Side-chain choices for a nanobody against a tail assembly chaperone

How can a binder cover nonpolar patches that lie among acidic and basic side chains without stranding those charges away from water? That is the problem at this largely helical site on a tail assembly chaperone from Enterobacterales.

Target sequence: MATKFTLNPKPTFKLSVSIPRPGEDDGVVTLIVRHKTRKQLKDMEDNLKRAAELVDGSADQVDAPLNYLAEIIESWNIDSEYNRDNLALLLENYPRAFDSIVSAYTKELYAVREKNS

Starting nanobody (VHH): QVQLQESGGGLVQPGGSLRLSCAASGFTINDHAMSWVRQAPGEGREWVSYITPFGLFSYYADSVKGRFTIARDNVKNTLYLLMDSLKSDDTAVYYCARAEFIFRRGRLRLTYDVWGQGTQVTVSS

All structures and effects of replacements are inferred from computer predictions, not measured. Numbering is sequential along each chain and follows no antibody scheme. Each mutant is made from, and compared with, the template, the best design so far.

Q: In the binder's CDR2, Phe57 lies against target Arg38, Leu41, Lys42 and Glu45, while Tyr59 hydrogen-bonds to target Asp46. In CDR3, Phe101 touches target Leu48, Ala52 and Phe98. What happens with histidine in place of Phe57, tryptophan in place of Tyr59 and leucine in place of Phe101?

A: The mutant is computed to be unfavorable. Its binding position is uncertain, so no single replacement can be blamed.

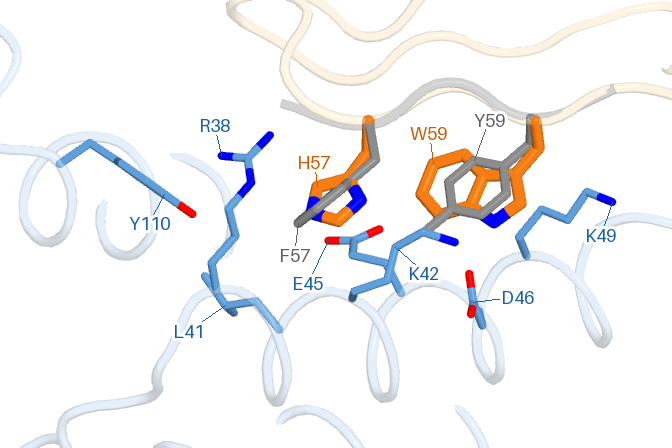
Histidine and tryptophan in place of Phe57 and Tyr59, overlaid on the template's pose near target Lys42 and Asp46, with old side chains gray, new ones orange and target residues blue. The close-ups each come from a single predicted structure, whose polar contacts are dashed; some don't hold up in repeat predictions, and the text doesn't count them.

Q: Binder Phe54 touches target Lys107, and Phe57 rests on the target's Arg38 helix. What about leucine in place of Phe54 and tyrosine in place of Phe57?

A: This pair is computed to be unfavorable. Both replacements are chemically modest, and no reliable model of the complex explains the result.

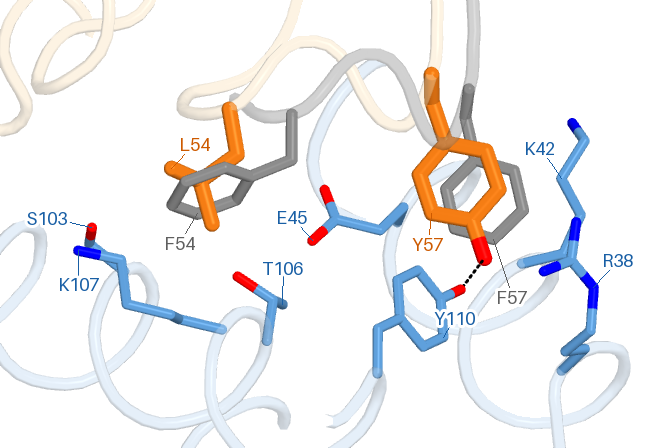
Leucine and tyrosine in place of Phe54 and Phe57, near target Lys107 and Arg38.

Q: Binder Phe57 meets target Leu41 and Glu45, and Phe101 meets target Leu48 and Phe98. How do lysine in place of Phe57 and tryptophan in place of Phe101 fare?

A: Together they are computed to be unfavorable, with no dependable placement. Target Arg38 and Lys42 might repel the lysine, but its effect is not isolated.

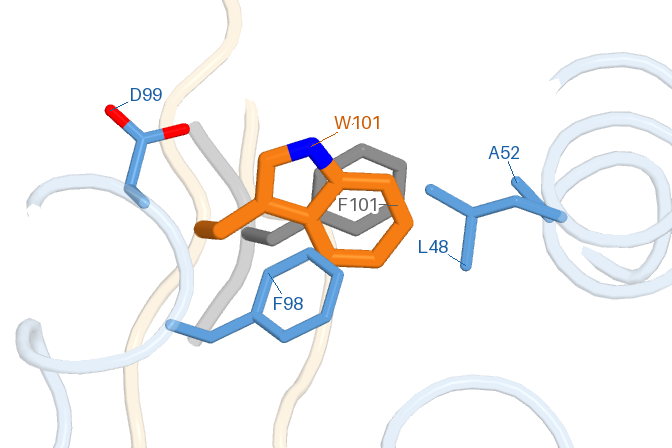
Tryptophan in place of Phe101, overlaid on the template's pose near target Leu48 and Phe98.

Q: Binder Tyr59 contacts target Glu45, Asp46 and Lys49, while Arg105 grazes target Glu92. What follows from serine in place of Tyr59 and asparagine in place of Arg105?

A: The result is computed to be unfavorable, and the new contacts are uncertain. Serine may be too short to reach tyrosine's partners, though either replacement could contribute.

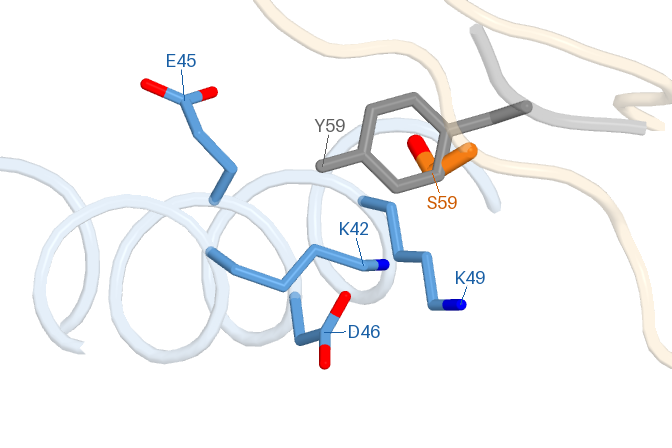
Serine in place of Tyr59, near target Glu45, Asp46 and Lys49.

Q: Binder Phe101 covers target Leu48, Ala52 and Phe98, and Phe103 touches target Val62 and Leu91. What about tryptophan in place of Phe101 and tyrosine in place of Phe103?

A: This mutant is computed to be favorable and becomes the template. Trp101 keeps the packing and adds a backbone hydrogen bond to target Asp99. Tyr103 meets target Pro65, Leu91 and Glu92, retaining a backbone bond to Pro95. The larger rings may fill the surface better, though neither earns separate credit.

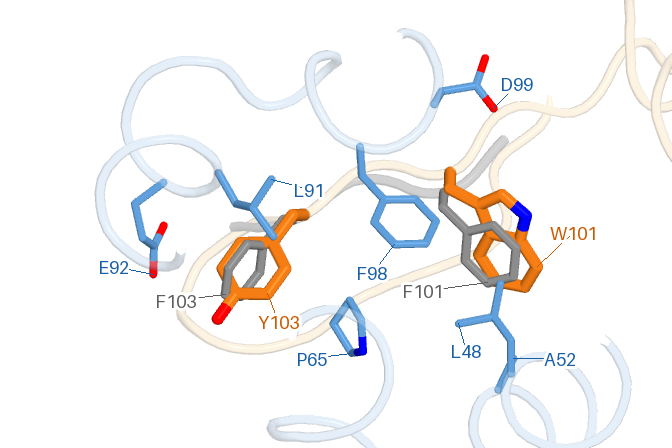
Tryptophan and tyrosine in place of Phe101 and Phe103, near target Leu48, Leu91 and Phe98.

Q: Binder Phe57 spans target Arg38, Leu41, Lys42 and Glu45. What does leucine in place of Phe57 do alone?

A: It is computed to be strongly unfavorable, and the binder cannot be placed reliably. Hydrophobicity alone seems insufficient; a flat ring may fit better across these long target side chains.

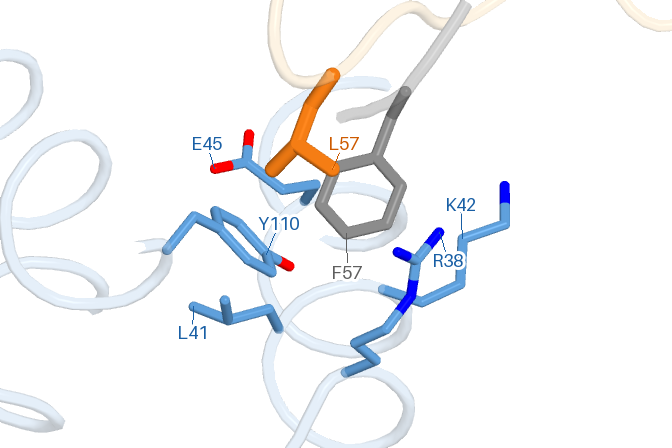
Leucine in place of Phe57, near target Arg38, Leu41, Lys42 and Glu45.

Q: Binder Arg105 now bonds through its backbone to target Glu92. What about serine in place of Arg105?

A: The effect is computed to be neutral, and the template stays. The hydrogen bond persists, presumably because it needs no particular side chain.

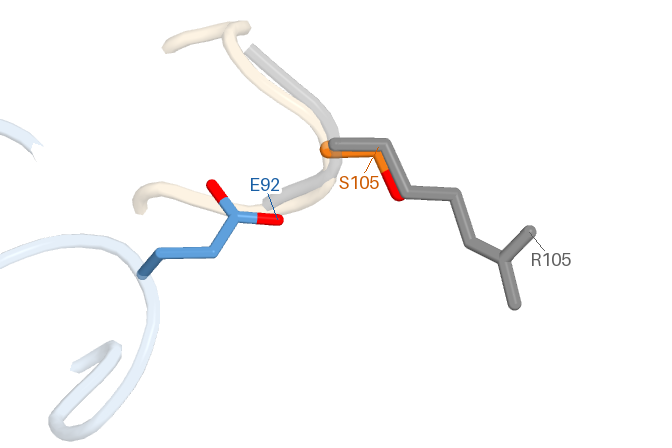
Serine in place of Arg105, beside target Glu92.

Q: Binder Asp31 brushes target Ser103, binder Ser58 has no consistent contact, and binder Glu100 forms a salt bridge with target Arg96. How do leucine in place of Asp31, threonine in place of Ser58 and arginine in place of Glu100 fare?

A: The combination is computed to be unfavorable. Leu31 and Thr58 make no lasting contact. Arg100 pairs with target Asp99 but sits near Arg96, swapping which neighbor attracts and which repels. These contacts do not explain the decline.

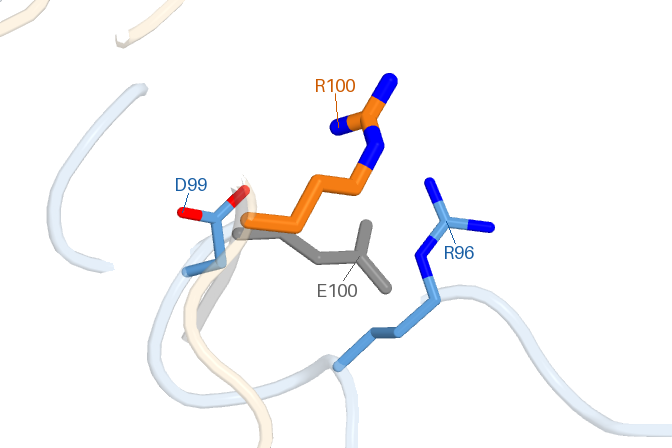
Arginine in place of Glu100, near target Arg96 and Asp99.

Q: Arg107 in CDR3 has no regular target partner. What happens with isoleucine in place of Arg107?

A: Computed to be favorable, this replacement is carried forward. Ile107 rests against target Asp56, and binder Glu100 gains packing against target Arg96. A compact, branched side chain may settle more readily than flexible arginine.

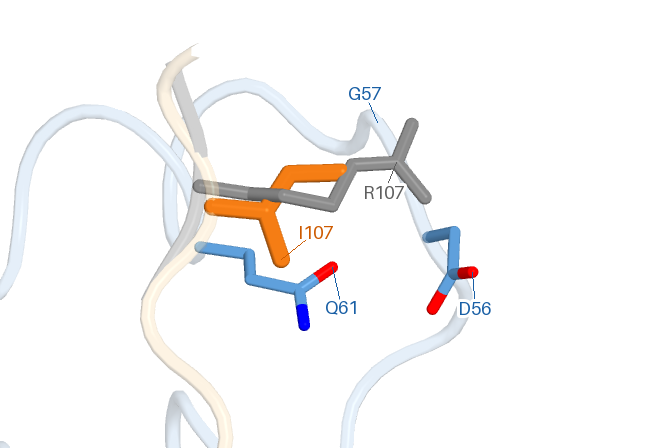
Isoleucine in place of Arg107, near target Asp56 and Gln61.

Q: Binder Ala33 lacks a stable contact, while Glu100 and Ile102 both touch target Arg96. What about isoleucine in place of Ala33, arginine in place of Glu100 and leucine in place of Ile102?

A: The trio is computed to be favorable and enters the template. Ile33 finds no partner, Arg100 forms a salt bridge with target Asp99, and Leu102 covers target Pro95 and Arg96. Binder Trp101 and Thr111 gain hydrogen bonds to Arg96, suggesting a better-seated CDR3. Arg100 also appears in an unfavorable mutant, so it cannot simply take the credit.

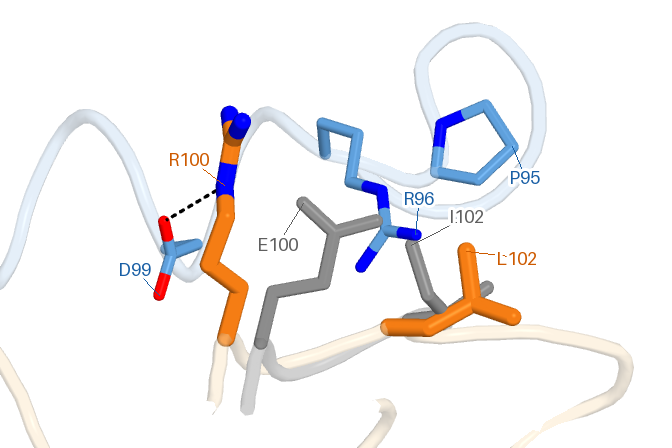
Arginine and leucine in place of Glu100 and Ile102, near target Pro95, Arg96 and Asp99.

Q: Binder Arg100 pairs with target Asp99, close to positively charged Arg96. What does phenylalanine in place of Arg100 do?

A: It is computed to make little difference and is not kept. The ring lies against both target residues, while the binder's hydrogen bonds to Arg96 disappear. Packing and relief from repulsion may offset the lost polar contacts.

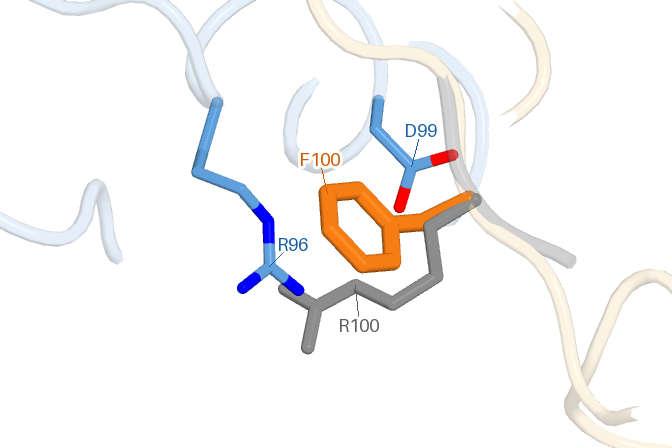
Phenylalanine in place of Arg100, near target Arg96 and Asp99.

Q: Binder Phe54 now touches target Thr106, Lys107, Tyr110 and Ala111. What about glycine in place of Phe54?

A: Glycine is computed to be unfavorable. It holds none of those contacts, probably leaving this patch uncovered.

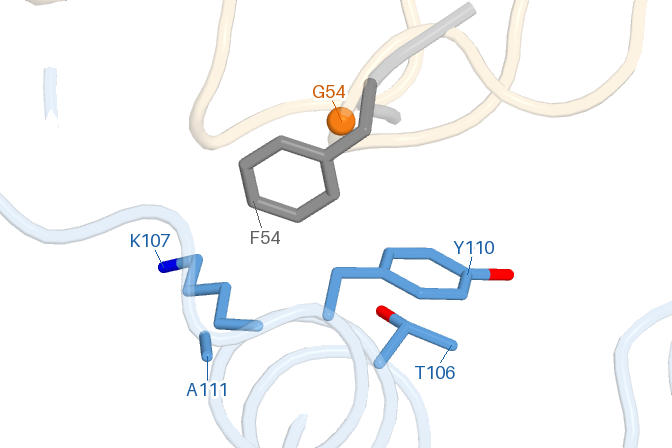
Glycine in place of Phe54, near target Thr106, Lys107, Tyr110 and Ala111.

Q: In CDR3, Gly106 hydrogen-bonds to target Glu92, Leu108 touches target Leu48, Pro65 and Phe98, and Thr111 bonds to target Arg96. How do aspartate in place of Gly106, isoleucine in place of Leu108 and isoleucine in place of Thr111 fare?

A: The net effect is computed to be neutral, leaving the template unchanged. Ile108 additionally reaches target Ala51, Ala52 and Gln61, but Asp106 sits near like-charged target Glu92, and Ile111 loses the hydrogen bond. Gains and losses plausibly cancel.

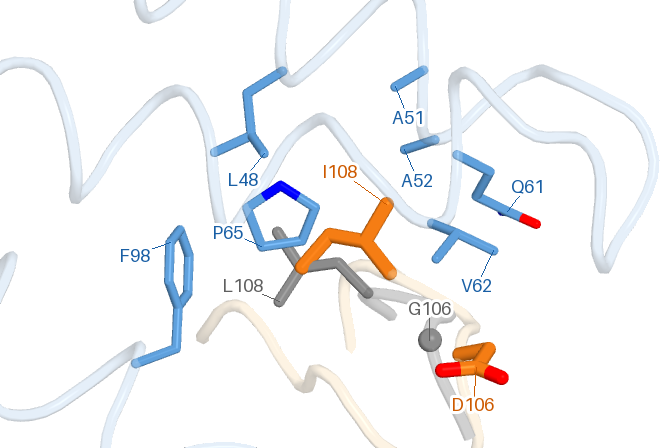
Aspartate and isoleucine in place of Gly106 and Leu108, near target Leu48, Gln61 and Val62.

Q: Binder Trp101 lies against target Leu48, Ala52, Phe98 and Asp99. What follows from lysine in place of Trp101?

A: This mutant is computed to be strongly unfavorable. Lys101 gains a salt bridge with target Glu45 but loses the Ala52 contact and the backbone hydrogen bonds. A charge pair apparently cannot substitute for a broad ring on this mostly nonpolar patch.

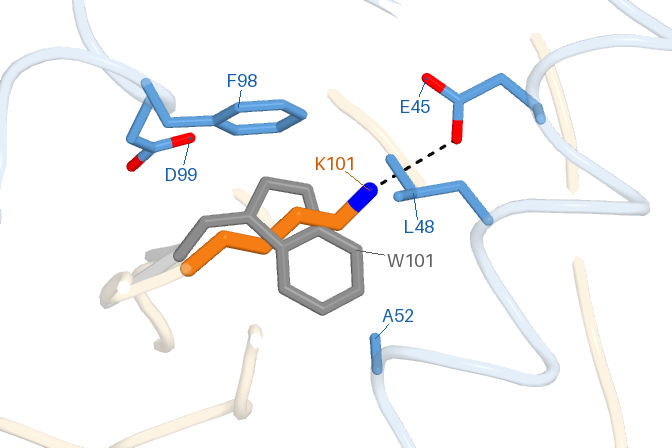
Lysine in place of Trp101, near target Glu45, Leu48 and Phe98.

Q: Binder Tyr59 lies along target Glu45, Asp46 and Lys49, hydrogen-bonding to Asp46. What about glycine in place of Tyr59?

A: The change is computed to be highly unfavorable. Those contacts vanish, and binder Phe57 loses target Arg38, suggesting that tyrosine also steadies its neighbors.

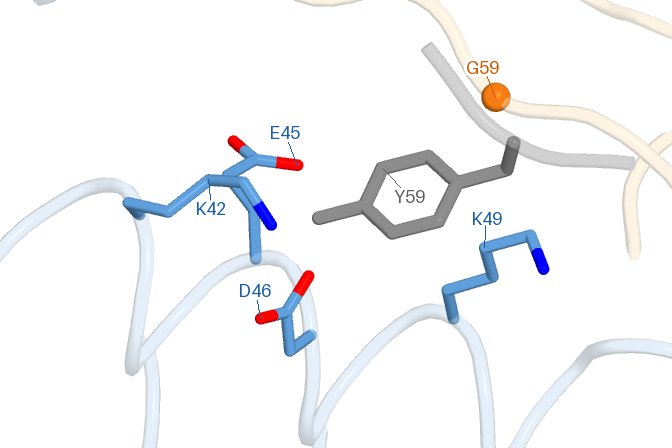
Glycine in place of Tyr59, near target Glu45, Asp46 and Lys49.

Q: Binder Thr52 just reaches target Glu45, and Phe54 covers the patch around target Tyr110. What happens with tyrosine in place of Thr52 and glutamate in place of Phe54?

A: Together they are computed to be strongly unfavorable. Tyr52 hydrogen-bonds to target Glu45, but Glu54 retains only Tyr110, and binder Phe57 loses target Arg38. Lost ring packing, crowding of CDR2 or both may be responsible.

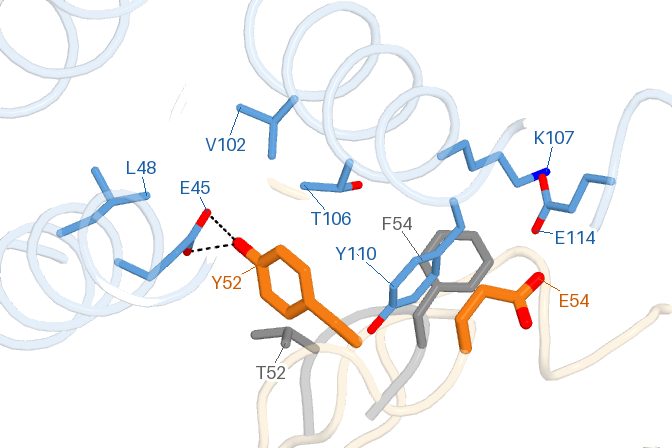
Tyrosine and glutamate in place of Thr52 and Phe54, near target Glu45, Lys107 and Tyr110.

The best design carries Ile33, Arg100, Trp101, Leu102, Tyr103 and Ile107, and is computed to be far more favorable than the start.

Final sequence: QVQLQESGGGLVQPGGSLRLSCAASGFTINDHIMSWVRQAPGEGREWVSYITPFGLFSYYADSVKGRFTIARDNVKNTLYLLMDSLKSDDTAVYYCARARWLYRRGILRLTYDVWGQGTQVTVSS

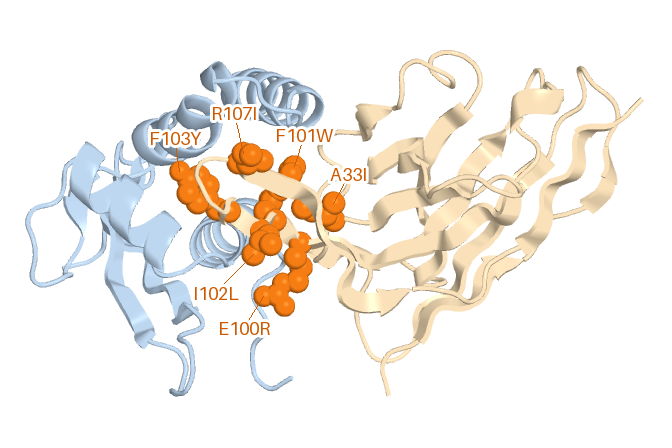
The final complex, with the target pale blue, the binder pale orange and side chains that differ from the start as orange spheres.

The predictions favor an aromatic CDR2: Phe54 on the patch around target Tyr110, Phe57 across target Arg38 to Glu45, and Tyr59 hydrogen-bonded to target Asp46. In CDR3, they favor Trp101 over target Leu48, Ala52 and Phe98, together with Tyr103 by target Leu91, and nonpolar Ile107, which touches target Val55 in the final model. Binder positions 100 and 105 are more permissive, accepting phenylalanine and serine respectively.

The changes to avoid are stripping the CDR2 rings, using leucine at binder position 57 and putting lysine at 101. Despite this target's many charges, the predictions favor keeping well-fitted rings over trading them for salt bridges.